User: The target is a helix-hairpin-helix domain-containing protein from Ectothiorhodospiraceae, and the binder is a nanobody, numbered sequentially.

Target: MITELGRSAWKGLACVLLLALTTTMAQAQDATVDINTASADELAQIIIGVGIKKAQAIVEWREQNGSFSSIDELVQVKGIGIKTVDKNRDRLRASPSSADDANTEASSGTSN

Starting nanobody: QVQLQESGGGLVQAGGSLRVSCAASGRPLSSYVVAWFRQAPGKEREFLAAMLIGGKTKYGDSVRGRFTISRDYAKNSVDLQLDGLRPEDTAVYYCAAALHIFRYDDEEDYDYWGQGTQVTVSS

This is the structural model for those sequences.
């Protein structure tokens, strides 16, 4: 009787601890945002120092100029400087997109 | 802040090649979006090519496959190789730079301009 209750309670505590550890590890991982796919609202929520107007500028920039190849390319968006990028490096991704960057592939030609 | 100087223009026969160079003083061009434009007599200024921050390149449709933009870190320059030149390519070629752009092909987005270098293509 007591052994059965102790075993069940102990197994329940171990499961809760394992779930708590995985939840803590997930919360400890940086929230990241993909600058090539995220909405302006998501960008504004995640990127420190970027409000909705600057987030809209990021979205408009990639629509006009093609996807970003790295997070460093954000510095070319008006209102975003290197200090903002540096603050957010662990929050940012730039997923590759080859579909709309035909200009880039042509530039790898054989000129001097 | 940054000062741009174009060089490498001149007279060339049709079908020939030239290399125009945009050298900077003051700051490294790798921190800027750098673009090449040209203006022929009586025409609007035309976008040719851009080197984005991070090294991505963009080309205007009229010059794709003939012109190649590249960077020389040692010379702090962004160069444009002009191949298969035609009389219609005769223009003043301008280098431009900006820390920030809205559109890479919009001349109004560029803050710093060189004086231009003349390219003349004879038939």
């Amino acid at each position: 009787m007591i052994t059965e209750l102790g075993r069940s309670a102990w197994k329940g505590l171990a499961c809760v601890l394992l779930l708590a550890l995985t939840t803590t590890m997930a919360q400890a991982q940086d929230a990241t945002v993909d600058i090539n796919t995220a909405s302006a609202d998501e960008l504004a929520q995640i990127i420190i120092g970027v409000g909705i107007k600057k987030a809209q500028a990021i979205v408009e920039w990639r629509e006009q100029n093609g996807s970003f190849s790295s997070i460093d390319e954000l510095v070319q968006v008006k209102g975003i400087g290197i200090k903002t990028v540096d603050k957010n490096r662990d929050r940012l991704r730039a997923s590759p997109s080859s579909a709309d960057d035909a200009n880039t592939e042509a530039s790898s030609g054989t000129s001097n | 802040q940054v000062q741009l100087q174009e060089s490498g223009g001149g007279l060339v026969q049709a079908g020939g090649s030239l290399r125009v160079s945009c050298a900077a003083s003051g700051r490294p061009l790798s921190s800027y979006v750098v673009a090449w434009f040209r203006q022929a007599p009586g025409k609007e200024r035309e976008f040719l090519a851009a080197m984005l921050i991070g090294g991505k390149t963009k080309y205007g449709d009229s010059v794709r496959g003939r012109f190649t933009i590249s960077r020389d870190y040692a010379k702090n320059s962004v160069d444009l190789q002009l191949d298969g030149l035609r009389p219609e390519d005769t223009a003043v070629y301008y280098c431009a730079a900006a820390l920030h752009i809205f559109r890479y092909d919009d001349e109004e987005d560029y803050d710093y301009w060189g004086q231009g270098t003349q390219v003349t293509v004879s038939s």

Where does it sit?

Reply: On the target's helical residues E60, W61, Q64, N65, D72, E73, V75 and Q76, and nearby loop residues G66, S67, S69, V77, K78 and I80. All structures and binding effects here are computed, not measured.

User: Would you expect F102D to help the nanobody engage the target?

Reply: No, it is predicted to hinder engagement. In CDR3, F102 rests against target E60 and Q64, and its backbone hydrogen-bonds to N65. The mutant has no reliable pose. In this design, trading the ring for a negative charge near E60 may be unfavorable.

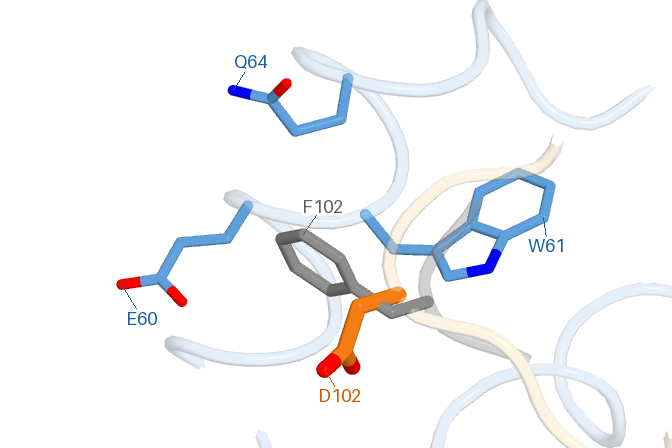
F102D near target E60, W61 and Q64, with the old side chain gray, the new one orange and target residues blue. Throughout, dashed lines are the polar contacts of just the one model drawn; the text goes by what most predictions agree on, which may be fewer bonds.

User: After F102V+Y104W, how well should it bind?

Reply: Less well, by prediction. Y104, also in CDR3, lies against target N65 and hydrogen-bonds to it through the backbone. Shrinking one side chain while enlarging the other may disturb that fit, but the pose is uncertain and neither substitution can be singled out.

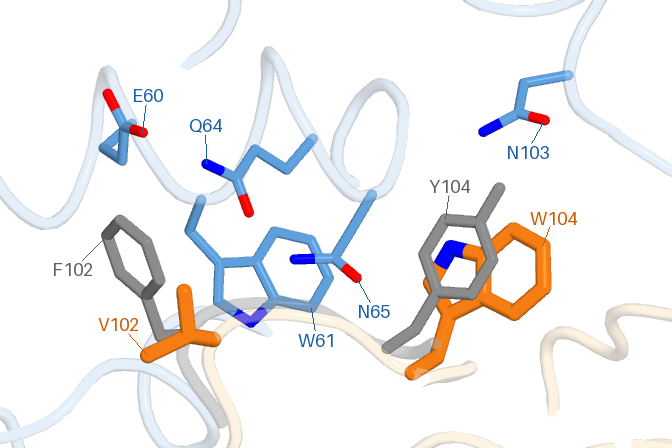
F102V+Y104W near target E60, W61, Q64 and N65.

User: Pick the word for the predicted binding of P28T+L52F: stronger or weaker?

Reply: Stronger, so this mutant becomes the incumbent. Position 28 in CDR1 makes no lasting target contact either way. In CDR2, L52 touches only target W61, whereas F52 also reaches N65 and Q76. Binder K56 gains a hydrogen bond to the N65 backbone and loses one to S69, while binder K58 loses its N65 bond and I101 its packing on W61. The broader ring plausibly helps, though the substitutions come together.

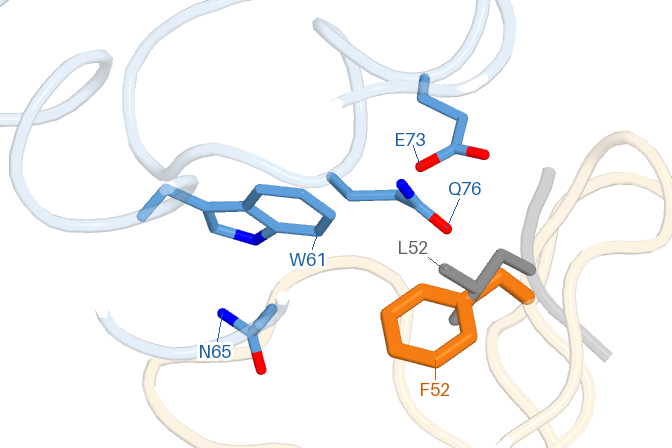
L52F near target W61, N65, E73 and Q76.

User: Does I53R+Y59D make a better or a worse binder in the model?

Reply: A much worse one is predicted. In CDR2, I53 leans on target Q76 and hydrogen-bonds to it through the backbone, while Y59 has no stable contact. No dependable pose emerges. A long, charged arginine may fit poorly at 53, but the aspartate could also be responsible.

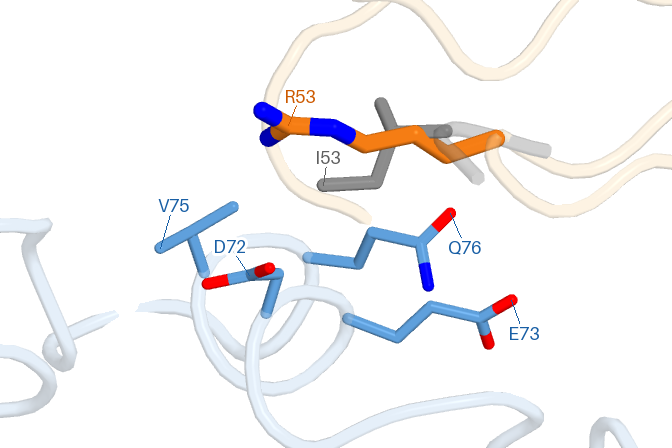
I53R near target D72, E73, V75 and Q76.

User: Would you expect F52Y to help?

Reply: No, it should hinder engagement greatly. F52 nestles against target W61, N65 and Q76, and tyrosine leaves the pose unresolved. Only a hydroxyl is added, which suggests there is no room or hydrogen-bonding partner for it.

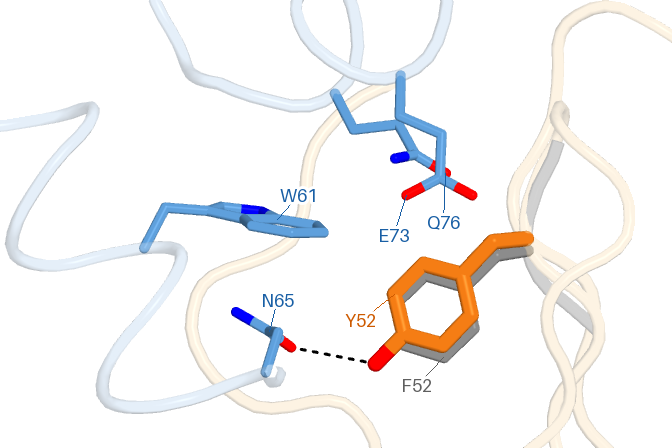
F52Y near target W61, N65, E73 and Q76.

User: After K56L+L99S, how well should it bind?

Reply: Far less well, the prediction says. In the incumbent, CDR2's K56 hydrogen-bonds to the target backbone at N65 and S67 and forms a salt bridge with E73. CDR3's L99 only grazes target V75 and Q76. The mutant has no convincing pose. Leucine cannot supply lysine's polar bonds, though L99S may contribute too.

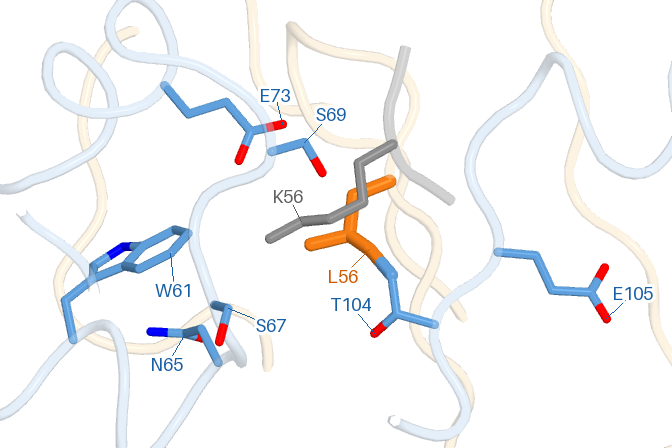
K56L near target N65, S67, S69 and E73.

User: And K56Y: stronger or weaker?

Reply: Predicted to be much weaker, with no trustworthy pose. Tyrosine lacks the positive charge that pairs with target E73, and its rigid ring probably cannot reproduce lysine's bonds to the target backbone.

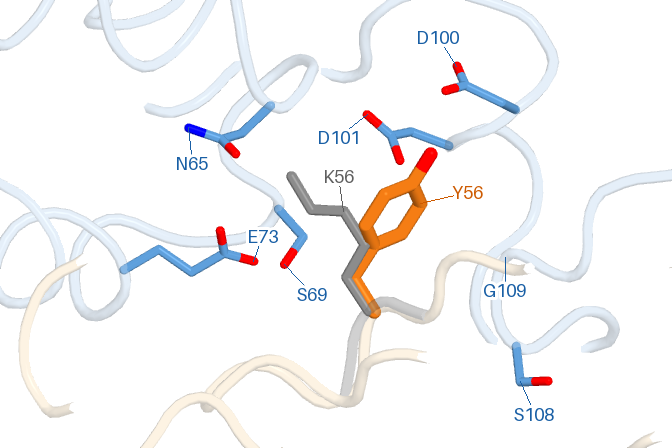
K56Y, overlaid on the earlier design's pose, near target N65, S69 and E73.

User: Does K56R make a better or a worse binder?

Reply: A far better one by prediction, and it becomes the incumbent. Arginine keeps the bonds to target N65 and S67 and the E73 salt bridge, and adds packing against S69. Binder I101 also regains its packing on W61. The broad guanidinium group, positive and rich in hydrogen-bond donors, seems well suited to this cluster of oxygens.

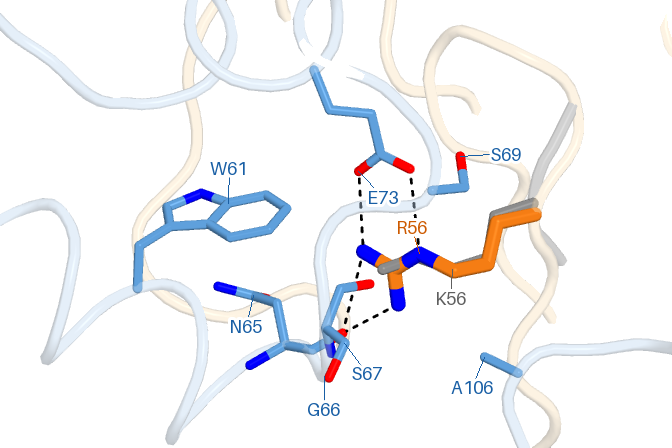
K56R near target N65, S67, S69 and E73.

User: Would you expect Y59R+I101Y to help?

Reply: No, it should hinder engagement severely. Y59 makes no consistent contact, but CDR3's I101 presses on target W61, and its backbone hydrogen-bonds to W61 and Q76. No credible pose remains. Tyrosine may crowd that spot, though its effect cannot be separated from Y59R's.

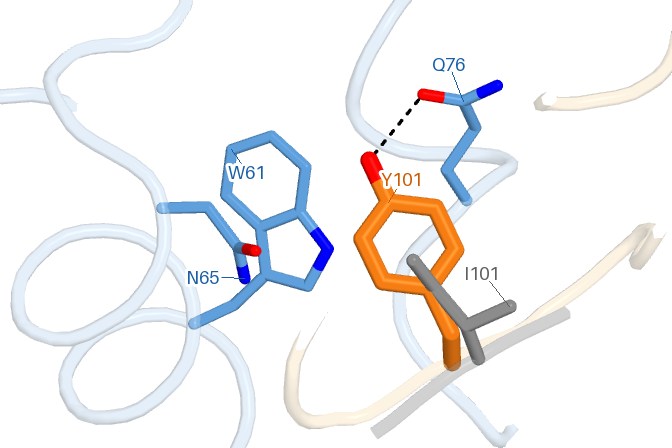
I101Y near target W61, N65 and Q76.

User: After F52V, how well should it bind?

Reply: Much less well is the prediction, and the pose is undetermined. Valine is still hydrophobic, but probably too short to span target W61, N65 and Q76 as phenylalanine does.

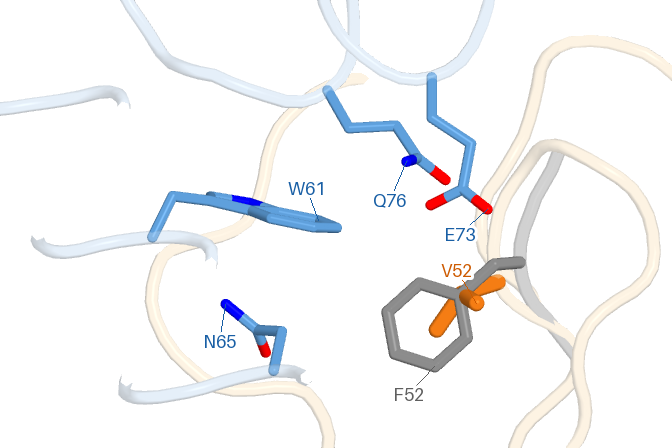
F52V, overlaid on the earlier design's pose, near target W61, N65, E73 and Q76.

User: Now F102D on the present incumbent: stronger or weaker?

Reply: Neither; predicted binding is about equal, so F102 stays. Aspartate gives up packing on target Q64, keeps the backbone bond to N65, and meets K78 in a salt bridge, which may offset the loss. The same substitution hurts the starting design, so its effect evidently depends on the rest of the binder.

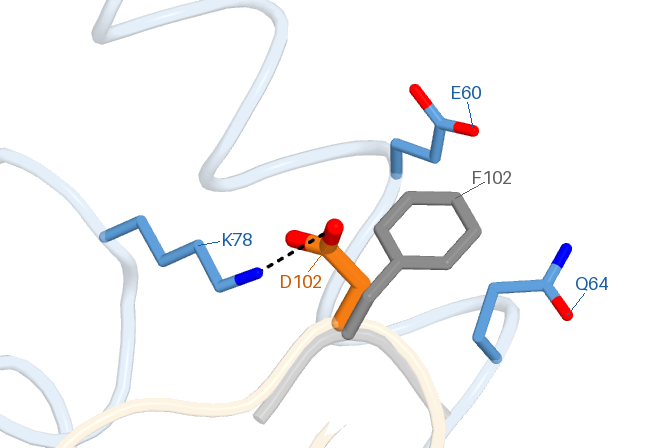
F102D near target E60, Q64 and K78.

User: Does I53V make a better or a worse binder?

Reply: A better one, as modeled, and it is the new incumbent. Valine retains isoleucine's packing and backbone bond with target Q76, and also contacts D72 and V75. Being one carbon smaller may let it settle closer to that helix.

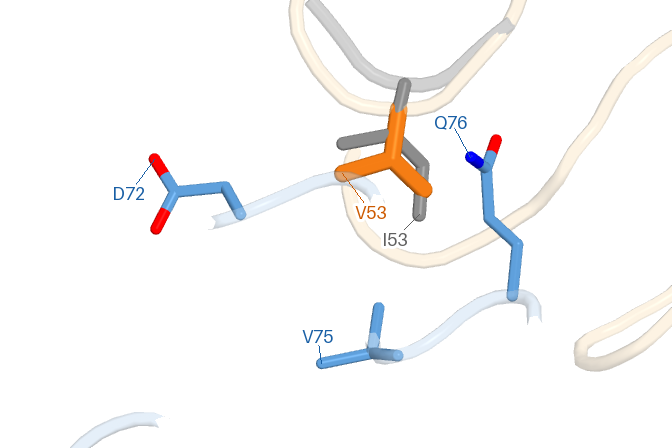
I53V near target D72, V75 and Q76.

User: Would you expect F52L to help?

Reply: No, it should hinder engagement sharply. Where phenylalanine fits against target W61, N65 and Q76, leucine merely brushes W61, E73 and Q76. Binder K58 recovers its N65 bond, but R56 loses its own, and I101 stops packing on W61. With T28 still present, this reversal supports the ring as the source of the earlier gain.

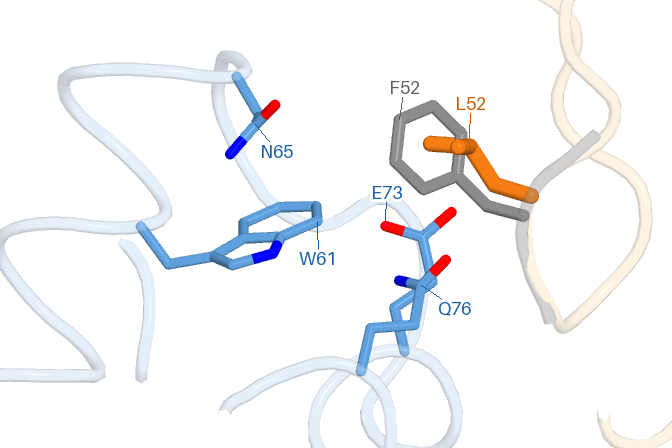
F52L near target W61, N65, E73 and Q76.

User: After R103E, how well should it bind?

Reply: Far less well, according to the prediction. CDR3's R103 lies along target Q64, while glutamate only skims Q64 and N65. That loss alone hardly explains so large a drop; reversing the charge at a site containing acidic E60 and E73 may add to it.

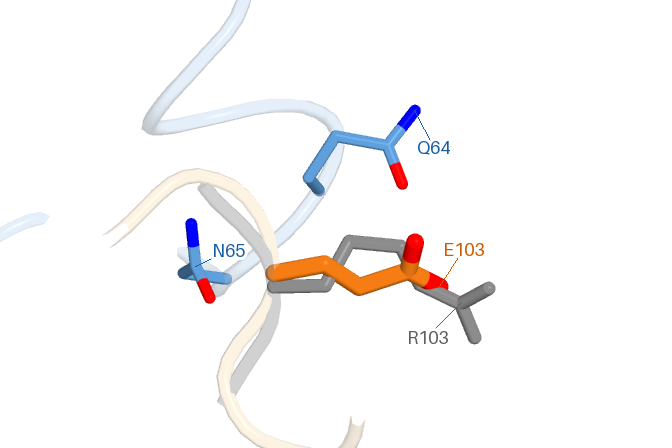
R103E near target Q64 and N65.

User: F52G: stronger or weaker?

Reply: Much weaker in the model. Without a side chain, position 52 leaves target W61 and N65 and scarcely reaches Q76. Binder Y104 picks up packing on W61 and a hydrogen bond to Q76 but loses its backbone bond to N65, and R56 comes off S69. The rearrangement apparently cannot replace the ring.

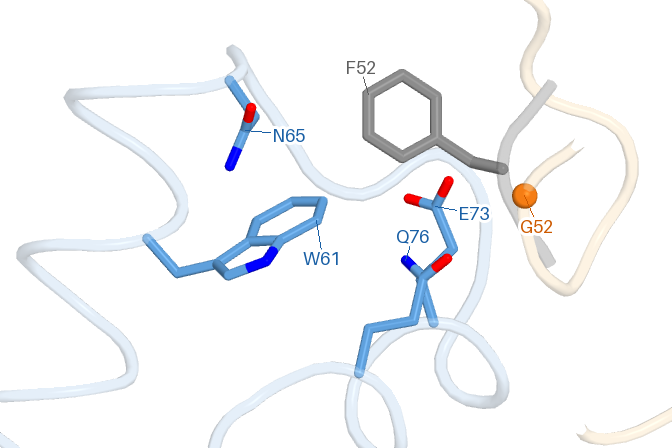
F52G near target W61, N65, E73 and Q76.

User: Does F102Y make a better or a worse binder?

Reply: Neither; predicted binding stays comparable, and the incumbent stands. Tyrosine loses the packing on target Q64 but keeps the backbone bond to N65. As with aspartate, this suggests the backbone matters more than the side chain here in the later designs.

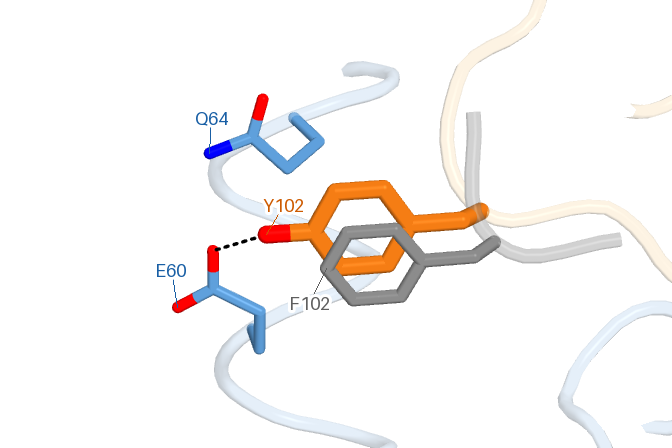
F102Y near target E60 and Q64.

User: Which design is best overall?

Reply: The one carrying P28T+L52F+I53V+K56R, which has a confidently modeled interface and is predicted to bind far better than the start.

Final nanobody: QVQLQESGGGLVQAGGSLRVSCAASGRTLSSYVVAWFRQAPGKEREFLAAMFVGGRTKYGDSVRGRFTISRDYAKNSVDLQLDGLRPEDTAVYYCAAALHIFRYDDEEDYDYWGQGTQVTVSS

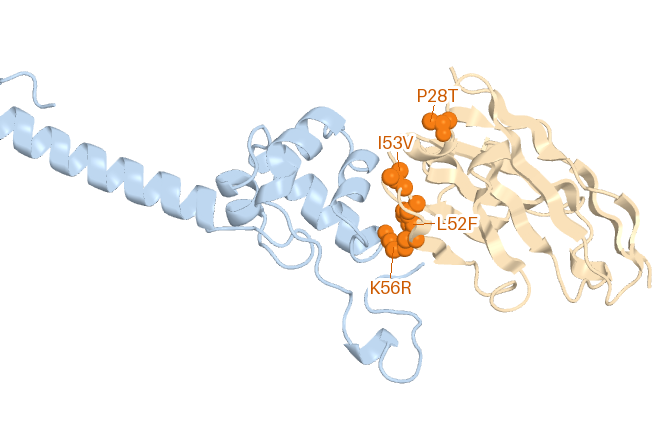
The final complex, with the target pale blue, the binder pale orange and side chains that differ from the start as orange spheres.

User: What does this target want from a binder?

Reply: In CDR2, the predictions favor phenylalanine at 52 against target W61, N65 and Q76, a compact valine at 53 against D72, V75 and Q76, and arginine at 56 to pair with E73 and bond to the N65 and S67 backbone.

In CDR3, they favor keeping I101 on target W61, R103 on Q64 and Y104 on N65, though 101 and 104 change only in double mutants. Position 102 bonds through its backbone and accepts phenylalanine, tyrosine or aspartate in later designs. Binder V33 on target Q76 and H100 along V75, V77 and K78 complete the interface but are untested.

The predictions argue against tyrosine or smaller side chains at 52, uncharged replacements at 56 and glutamate at 103.